How does an antibody hold a surface on which charged side chains lie among small, partly nonpolar patches? This site on dCTP deaminase from Bacteroidales, mostly loops with some helix and strand, poses that problem. Covering a proline or valine can release ordered water, but covering an acid or a lysine costs hydration that a new partner must repay.

The target sequence is: MIIVSENLKALAEQKGIAPSTMLDEFSITLSLNKRIFRFDIPEGETITYGTTIPDKYKVVIDIEDDYVLKPGQAILACSEEKVKMPRGYMGFLQTKGSLARLFVSVHCCDGQIEPGFEGRITYEICNMGNMAVKLHPGVPVAQLFIFQVSSKTASYNGKYNNSMIPTISNQNKN

The starting antibody Fv is: VH: QVQLVESGGGLVKPGGSLRLSCAASGFPFNQFWMTWIRQAPGQGLEWVSYIKYDGSEKYYADSVKGRFTISRDNAKNSLFLQMNSLRVEDTAVYYCARLTLGAYLDVWGQGTTVTVSS VL: DIQMTQSPSSLSASVGDRVTITCRASQSIGFNLNWYQQKPGKAPKLLIYAIDDLESGVPSRFSGSGSGTDFTLTISSLQPEDFATYYCQQSSGSGALTFGQGTRLEIK

Predicted structure:
């Protein structure tokens, strides 16, 4: 059951999920953190799924003014806001409609936020369009929909819990 | 450079009206919530009003509801506060401030002074 | 409505002292606790947001801590430029922004 409107406001206040400025009728709005990661992989080089991307390809950028995301580019980013997903609830992330209409996505089909998650939400921002898109830190980019789960589940306890910066897969094998 | 500049303060009699303006520059104004904060002489900070980035939601402190109206013009990067039925206790420095989604005030103007006296 | 109680209301200290200012909310507020510094005749400036995140350019001698209803601003070694008034602030679920009454930090 999706939690909306007055029930979303009550849940957010009771559980400390988000202040009122983040609350919309159907969702919680999230903004872009200034810190992003990009992978600069040499042409022709292959990354094998299940292996660690070498640190030498990792570029960390702290956006000072804005970042121009060119067609075909992808970055790792995160929300400026910290969220706590309470037990009994699960979140699903969607791209804010105004950004999605520029053919930019904030996740690569992993928008699930499981019960017990705490921290900043990781974005996989992809420009699938033919226009360069300018991104400014602090602007709204995503919507988080909250669902009540049908039965009690274990809290999230994966390797990305309590992340306060964009999460990169850490499979260190060179 | 991110900048907020207030104007429109002055001396006004009780029951009068005044309109404050705030000019914003250096950031995408139409994507940020905006706020008015006031500070009476020798007193602490008091929240007055804030407005959503698209203007669709407006919030007011109980002390000003029905008398003050917040508005914005995103084409002109401008924030406004229309103050009607002014009272002596509305005397303060009024600050324009940027409100983040996380509900903190990361950019402040220099303030404009409103004095309500006969 | 959520009320914020800040203490002490004023404090005298010497350069080099460790200073602690507390803020209590009338109910749990999650991460929604921020700290501001205001010098006489000037606008407030953000110091710390979301309990413990330092704003860009804020010296590392400032730190925030706390959870639930009880929060603390700490200055580990007071400097001459730190004599100011400090405010905590939260946002309520009803949309109100609430400031503590302020703590004036004066030179001893």
């Amino acid at each position: 059951m999706i939690i909306v409107s007055e029930n979303l406001k009550a849940l957010a206040e009771q559980k400390g999920i988000a202040p009122s400025t983040m609350l919309d009728e159907f969702s919680i709005t999230l903004s872009l953190n200034k810190r992003i990661f990009r992978f600069d992989i040499p042409e022709g080089e292959t990354i094998t799924y299940g292996t660690t991307i070498p640190d030498k390809y990792k570029v960390v950028i702290d956006i000072e003014d804005d970042y121009v995301l060119k067609p075909g580019q992808a970055i790792l980013a995160c929300s400026e806001e910290k969220v706590k997903m309470p037990r009994g609830y699960m979140g699903f992330l969607q791209t804010k409609g105004s950004l999605a209409r520029l053919f930019v996505s904030v996740h690569c089909c992993d928008g699930q936020i499981e019960p017990g998650f705490e921290g900043r939400i990781t974005y996989e921002i992809c420009n699938m369009g033919n226009m360069a898109v300018k991104l400014h830190p602090g602007v709204p980019v995503a919507q988080l929909f909250i669902f009540q789960v049908s039965s009690k589940t274990a809290s999230y306890n994966g390797k990305y819990n309590n992340s306060m910066i964009p999460t990169i897969s850490n499979q260190n094998k060179n | 450079q991110v900048q907020l500049v207030e104007s429109g303060g002055g001396l006004v009699k009780p029951g009068g009206s005044l309109r404050l303006s705030c000019a914003a520059s250096g950031f995408p104004f139409n994507q940020f919530w905006m706020t008015w904060i006031r500070q009476a002489p020798g007193q602490g900070l008091e929240w007055v009003s804030y407005i959503k980035y698209d203007g669709s939601e407006k919030y007011y402190a109980d002390s000003v509801k029905g008398r003050f109206t917040i508005s914005r013009d995103n084409a002109k990067n401008s924030l406004f506060l229309q103050m009607n039925s002014l009272r002596v206790e509305d005397t303060a420095v009024y600050y324009c401030a940027r409100l983040t989604l996380g509900a903190y005030l990361d950019v402040w103007g220099q303030g404009t002074t409103v004095t309500v006296s006969s | 409505d959520i009320q914020m109680t800040q203490s002490p209301s004023s404090l005298s200290a010497s350069v080099g002292d460790r200073v602690t200012i507390t803020c209590r909310a009338s109910q749990s507020i999650g991460f929604n606790l921020n700290w501001y510094q205001q010098k006489p005749g000037k606008a407030p400036k953000l110091l710390i947001y979301a309990i413990d995140d330092l704003e860009s350019g804020v010296p590392s001698r400032f730190s925030g801590s706390g959870s639930g209803t009880d929060f603390t601003l700490t200055i580990s070694s007071l400097q001459p430029e730190d004599f100011a008034t400090y405010y905590c602030q939260q946002s309520s679920g009803s949309g109100a922004l609430t400031f503590g009454q302020g703590t004036r930090l004066e030179i001893k």

All structures and binding outcomes here are computed predictions rather than measurements. Numbering runs sequentially along each chain. Antibody residues carry VH or VL, and residues without a chain label belong to the target. Each mutant is built on, and compared with, the baseline, meaning the best design so far.

With VH Phe27→Gln + VH Tyr53→Ala + VL Gly30→Val, predicted engagement of the target wanes. VH Phe27 in CDR-H1 grazes His136 and VH Tyr53 in CDR-H2 rests on Pro140, whereas neither replacement keeps a steady contact. VL Val30 in CDR-L1 does settle against Gly16, but VH Phe32 loses His136 and VH Leu101 loses Leu30 and Ser31. Removing two aromatic rings plausibly costs more than the valine adds, although the changes cannot be separated.

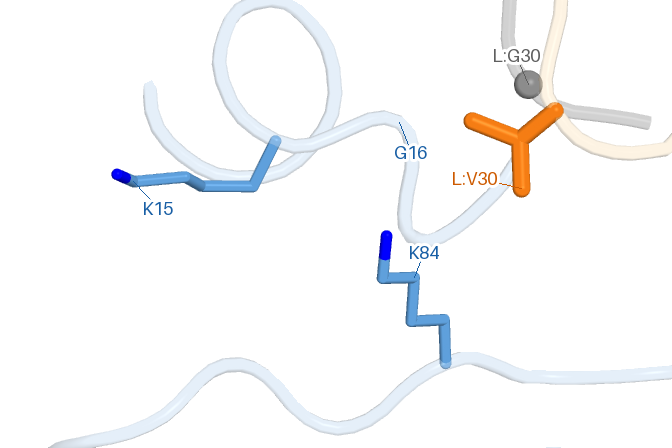
VL Gly30→Val is shown near Lys15, Gly16 and Lys84, with the old side chain gray, the new one orange and target residues blue. These views use one predicted model apiece and draw its polar contacts as dashes; only those that persist from model to model count as bonds in the text.

The mutant VH Gly102→Ser + VH Asp106→Asn + VL Gly93→Tyr, set against the baseline, is a stronger predicted binder. In CDR-L3, a glycine that only skims Glu13 and Ser20 gives way to a ring lying across Glu13, Gly16, Ala18 and Pro19. Such small residues leave room for a broad, flat partner. In CDR-H3, VH Ser102 touches the target only lightly and VH Asn106 has no lasting contact. The tyrosine is thus the likeliest contributor, though it is not isolated. All three changes carry forward, despite some lost contacts, including the hydrogen bond from VL Tyr49 to Glu80.

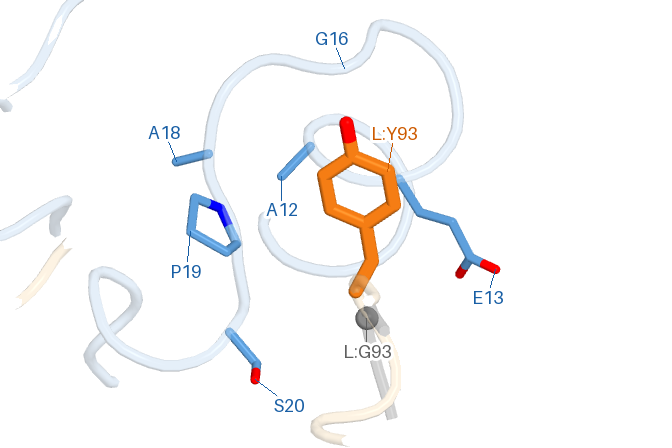
VL Gly93→Tyr is shown with Ala12, Glu13, Gly16, Ala18, Pro19 and Ser20.

Next comes VL Glu55→Gln, which is predicted to bind about as tightly as the baseline. Neither the acid nor the amide at this CDR-L2 position makes steady contact with the target, so the charge seems to matter little. The baseline keeps its glutamate.

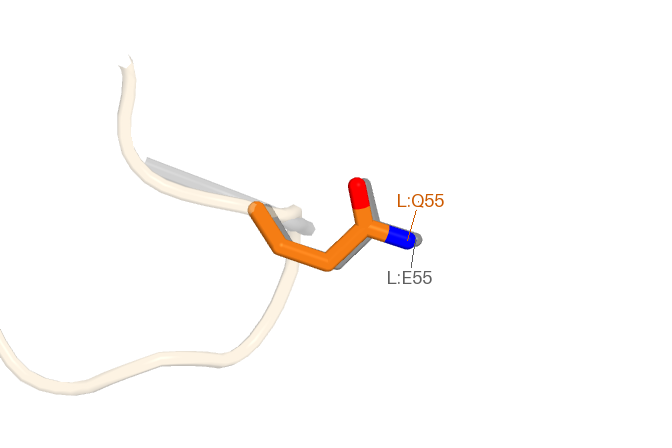
VL Glu55→Gln is shown with no target residue close enough to draw.

For VH Gln31→Met, the computed outcome is binding likely on par with the baseline. The CDR-H1 glutamine leans on Val139, and methionine reaches both Val139 and Pro140. A flexible nonpolar side chain suits these neighbors, but the extra contact brings no clear gain, and the change is not adopted here.

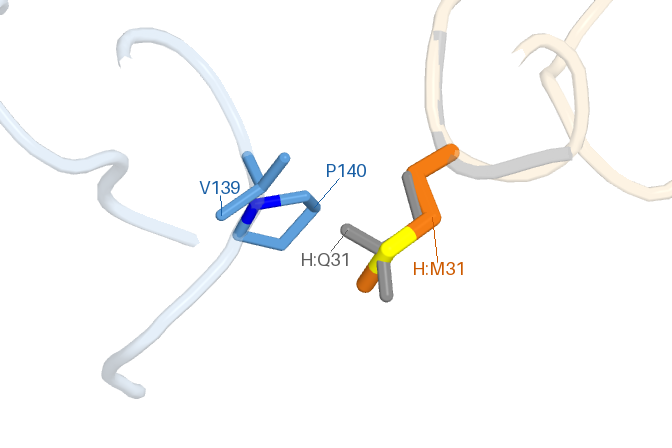
VH Gln31→Met is shown beside Val139 and Pro140.

As a result of VL Ile29→Asn, predicted affinity rises. Neither side chain at this CDR-L1 position has a steady hold on the target. Elsewhere, VL Asn32 loses Pro19, and VL Tyr93 loses Gly16 and Ala18, so the contacts do not explain the gain. This position often supports the loop from beneath, which makes a shift in loop shape one possibility. The asparagine joins the baseline.

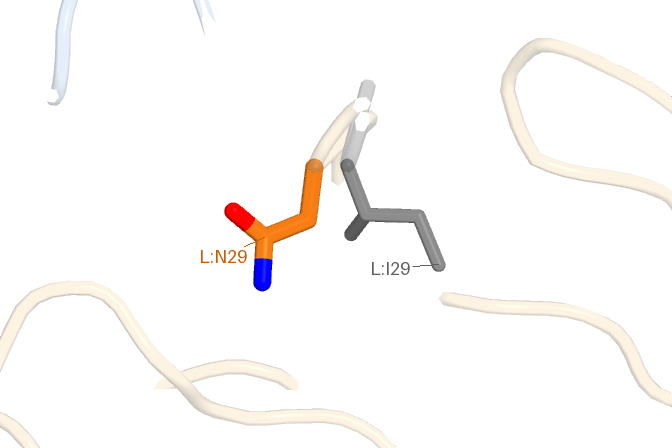
VL Ile29→Asn is shown without target residues, since none lies near enough.

With VH Ala103→Asp, modelled engagement falls sharply. The CDR-H3 alanine sits against Pro19. Aspartate keeps that contact, adds packing and a hydrogen bond with Thr21, and is accompanied by the loss of VH Tyr53's contact with Pro140. A carboxylate pressed against proline gives up water without finding a positive partner, and one hydrogen bond probably cannot repay that cost. More contacts need not mean a better interface.

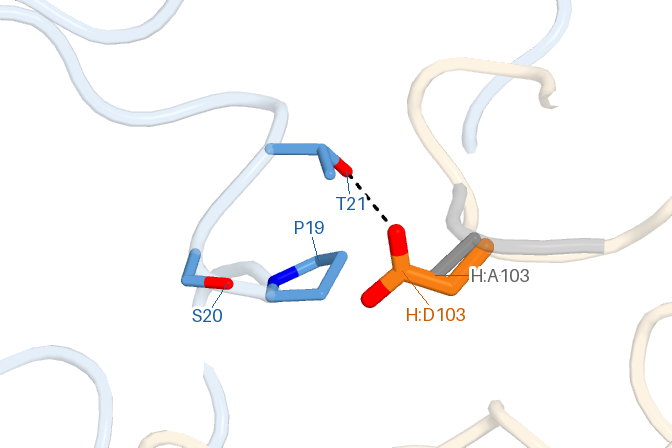
VH Ala103→Asp is shown with Pro19, Ser20 and Thr21.

Set against the baseline, VH Tyr59→Phe + VL Ser56→Gly is a roughly equivalent binder in the prediction. Without its hydroxyl, the CDR-H2 ring goes from brushing Ser20 to packing against it. In CDR-L2, glycine gives up the serine's hydrogen bond to Lys34. The effects may cancel, or both may be small, and neither change is kept.

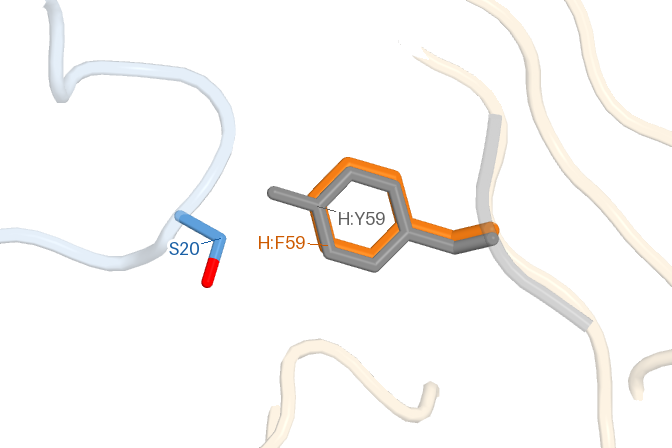
VH Tyr59→Phe is shown next to Ser20.

The mutant VH Tyr53→Trp + VH Leu99→Phe is expected to bind more loosely than the baseline. Tryptophan rests on Pro140 just as tyrosine does, while phenylalanine in CDR-H3 turns a light touch on Thr21 into fuller packing. The contacts offer no clear reason for the decline. One or both larger rings may fit awkwardly among the surrounding loops.

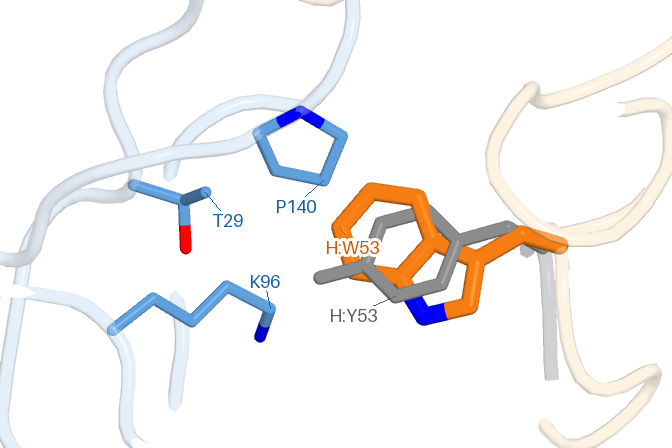
VH Tyr53→Trp is shown with Thr29, Lys96 and Pro140.

For VH Lys52→Pro, the prediction is binding likely looser than the baseline. The CDR-H2 lysine forms a salt bridge with Asp24, and proline has no stable contact at all. VH Tyr53 also leaves Pro140, and VH Leu101 leaves Leu30. Even relief of the close approach between VH Glu57 and Asp24, two like charges, does not compensate. Both the missing positive charge and proline's constraint on the backbone may contribute.

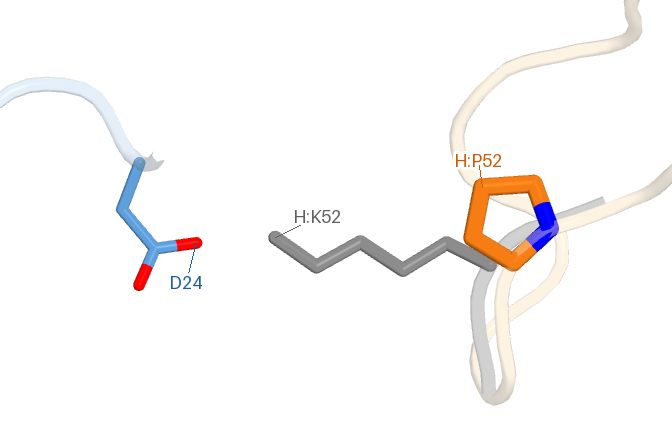
VH Lys52→Pro is shown opposite Asp24.

As a result of VH Gln31→Met + VH Ser102→Tyr, the antibody gains predicted affinity. Where serine only grazes Pro19, Thr21, Met22 and Glu81, tyrosine packs against Glu81 and hydrogen bonds to the backbone of Lys82. VL Tyr49 regains its bond to Glu80, and VH Leu101 picks up Pro140. VH Met31 simply keeps the Val139 contact. Since that change alone is neutral on an earlier baseline, the tyrosine probably drives the gain, offering both a nonpolar face and a polar tip. Both changes enter the baseline.

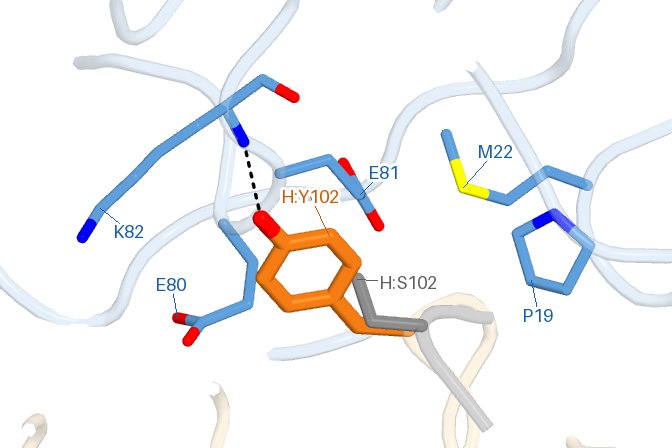
VH Ser102→Tyr is shown with Pro19, Met22, Glu80, Glu81 and Lys82.

With VL Phe31→Tyr + VL Tyr93→Arg, predicted engagement drops steeply. In this baseline, VL Tyr93 covers Ala12, Glu13, Gly16 and Ala18. Arginine might seem a natural partner for Glu13, yet it hardly reaches it and forms no salt bridge. Meanwhile, the CDR-L1 ring at VL 31 trades Ala18 and Pro19 for Gly16. Together the changes uncover much of this patch, which probably accounts for the loss.

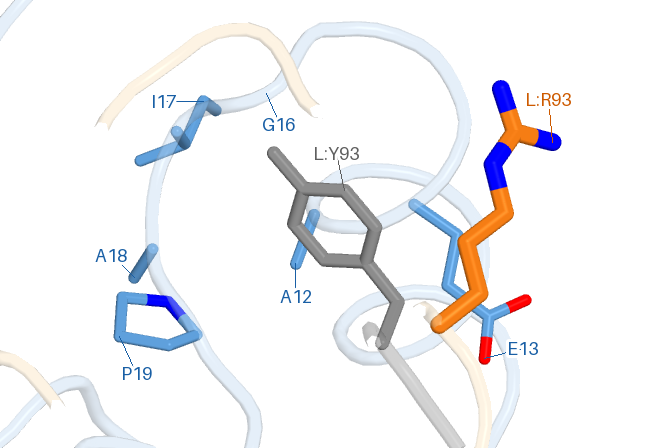
VL Tyr93→Arg is shown with Ala12, Glu13 and the stretch from Gly16 to Pro19.

Compared with the baseline, VH Tyr59→Leu + VL Tyr93→Glu is a weaker predicted binder. Leucine loses the faint contact with Ser20. Glutamate gives up the ring's packing from Ala12 to Ala18 and retains only a glancing contact with Glu13, a like charge. Neither charge at VL 93 reproduces the tyrosine's coverage, suggesting that shape matters here, although each comes with a second change.

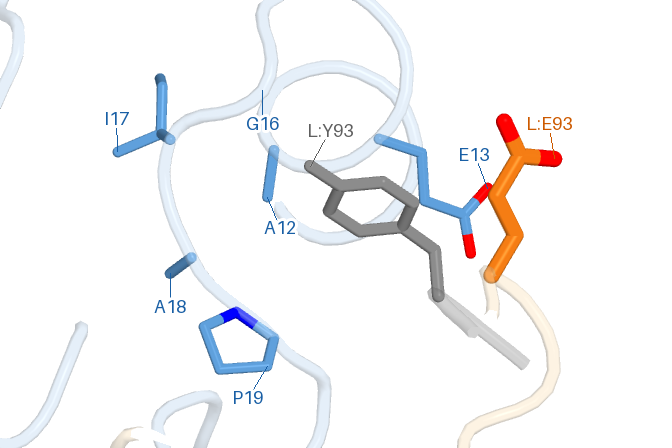
VL Tyr93→Glu is shown with Ala12, Glu13, Gly16, Ile17, Ala18 and Pro19.

The change VH Thr100→Ile yields a far looser predicted binder than the baseline. Threonine just brushes Thr21 and isoleucine just brushes Glu80, so direct contact says little. However, the CDR-H3 neighbors VH Leu99 and VH Leu101 lose Thr21 and Ser31 respectively, and VH Tyr53 loses Pro140. The threonine's hydroxyl or smaller size may help to position the loop, even though it contributes little contact surface itself.

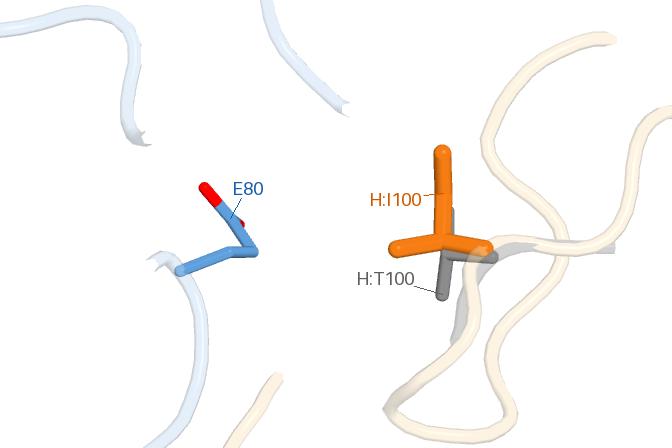
VH Thr100→Ile is shown near Glu80.

For VH Pro28→Asn + VH Phe32→Trp + VL Ser91→Tyr, computed binding is likely much looser than the baseline. In CDR-H1, asparagine keeps only a trace of the proline's contact with His136, and tryptophan holds Gly138 and Val139 but loses the histidine. VH Phe27 lets go of it too. In CDR-L3, VL Tyr91 improves on serine's slight touch, packing against Pro19 and Ser20 and hydrogen bonding to the latter. The dismantled cluster around His136 is a plausible cause, but crowding by the new tyrosine cannot be excluded.

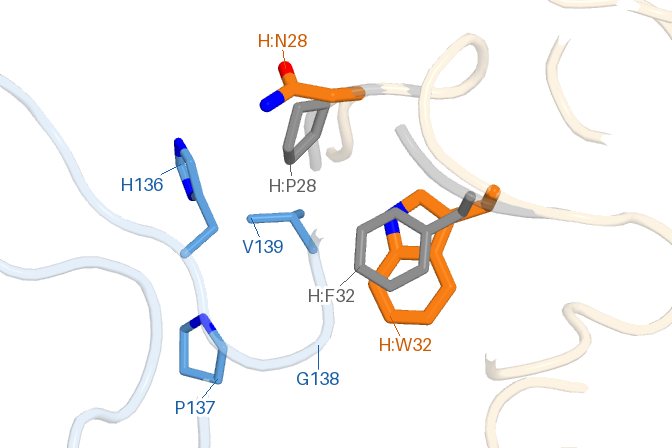
VH Phe32→Trp and VH Pro28→Asn are shown with His136, Pro137, Gly138 and Val139.

As a result of VH Tyr102→His + VL Tyr93→Asn, predicted affinity declines. Histidine contacts Pro19, Met22 and Glu81, but the shorter side chain makes no bond to the Lys82 backbone. Asparagine keeps Glu13 while giving up Ala12, Gly16 and Ala18. Both replacements lack tyrosine's reach, and either could be responsible.

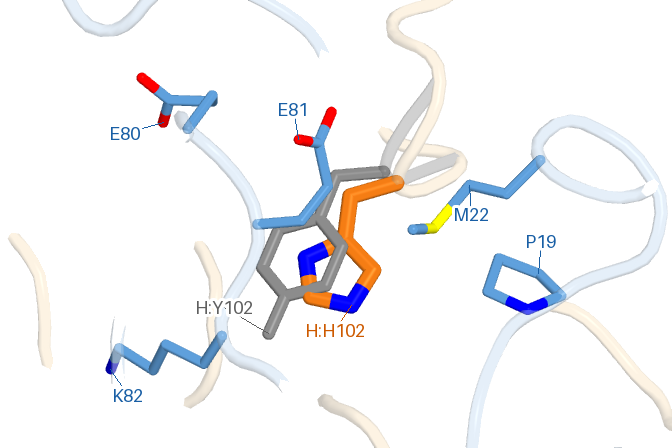
VH Tyr102→His is shown with Pro19, Met22, Glu80, Glu81 and Lys82.

With VH Tyr102→Gly + VL Ser91→Asp, modelled engagement weakens. Glycine merely skims Pro19, Thr21 and Glu81, and the tyrosine's bond to Lys82 disappears. VL Asp91 packs on Pro19 and hydrogen bonds to the Ser20 backbone, while VL Tyr93 slips off Gly16 and Ala18. The missing ring and another acid beside Pro19 are both reasonable suspects.

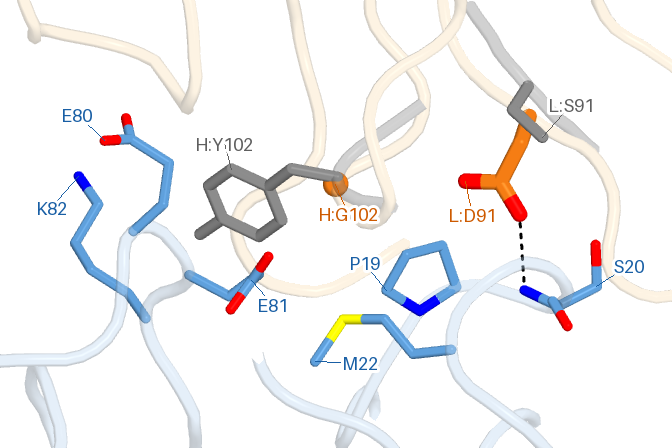
VH Tyr102→Gly and VL Ser91→Asp are shown with Pro19, Ser20, Met22, Glu80, Glu81 and Lys82.

The best design overall is therefore the baseline carrying VH Gln31→Met + VH Gly102→Tyr + VH Asp106→Asn + VL Ile29→Asn + VL Gly93→Tyr. It is predicted to bind far better than the starting antibody, with a confidently modelled interface.

Its sequence is: VH: QVQLVESGGGLVKPGGSLRLSCAASGFPFNMFWMTWIRQAPGQGLEWVSYIKYDGSEKYYADSVKGRFTISRDNAKNSLFLQMNSLRVEDTAVYYCARLTLYAYLNVWGQGTTVTVSS VL: DIQMTQSPSSLSASVGDRVTITCRASQSNGFNLNWYQQKPGKAPKLLIYAIDDLESGVPSRFSGSGSGTDFTLTISSLQPEDFATYYCQQSSYSGALTFGQGTRLEIK

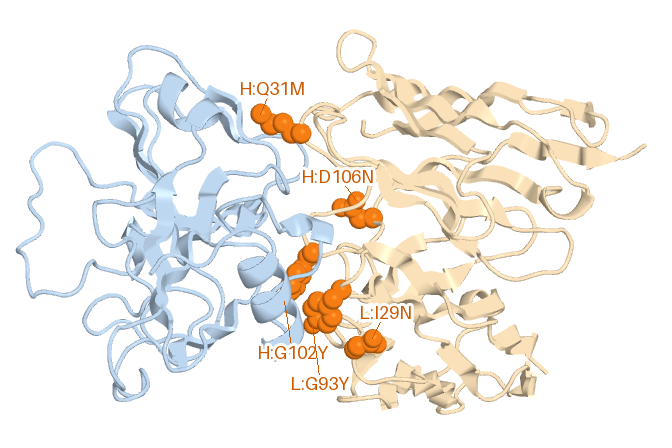
The whole final complex is shown with the target pale blue, the antibody pale orange and side chains that differ from the start as orange spheres.

What, then, does this target want? The predictions favor tyrosine at VL 93, spread over Ala12, Glu13, Gly16 and Ala18, and at VH 102, reaching Glu81 and the Lys82 backbone. They favor retaining VH Phe27, VH Pro28 and VH Phe32 around His136, VH Tyr53 on Pro140, and VL Phe31 on Ala18 and Pro19, though this evidence comes from combined changes. VH Leu101 spans Thr29 to Ser31 and Pro140 while its backbone bonds to Thr21, but it is never varied.

The modelled interface uses charge where a partner is available: VH Lys52 meets Asp24, and the unvaried VL Asp52 and VL Asp53 meet Lys82, with the latter also reaching Arg120. Among residues with little direct contact, the predictions prefer threonine to isoleucine at VH 100 and asparagine to isoleucine at VL 29. They favor a small, uncharged alanine at VH 103, and they disfavor designs that put an acid against Pro19, a charge at VL 93, proline at VH 52, or extra bulk at VH 53 and VH 99 together.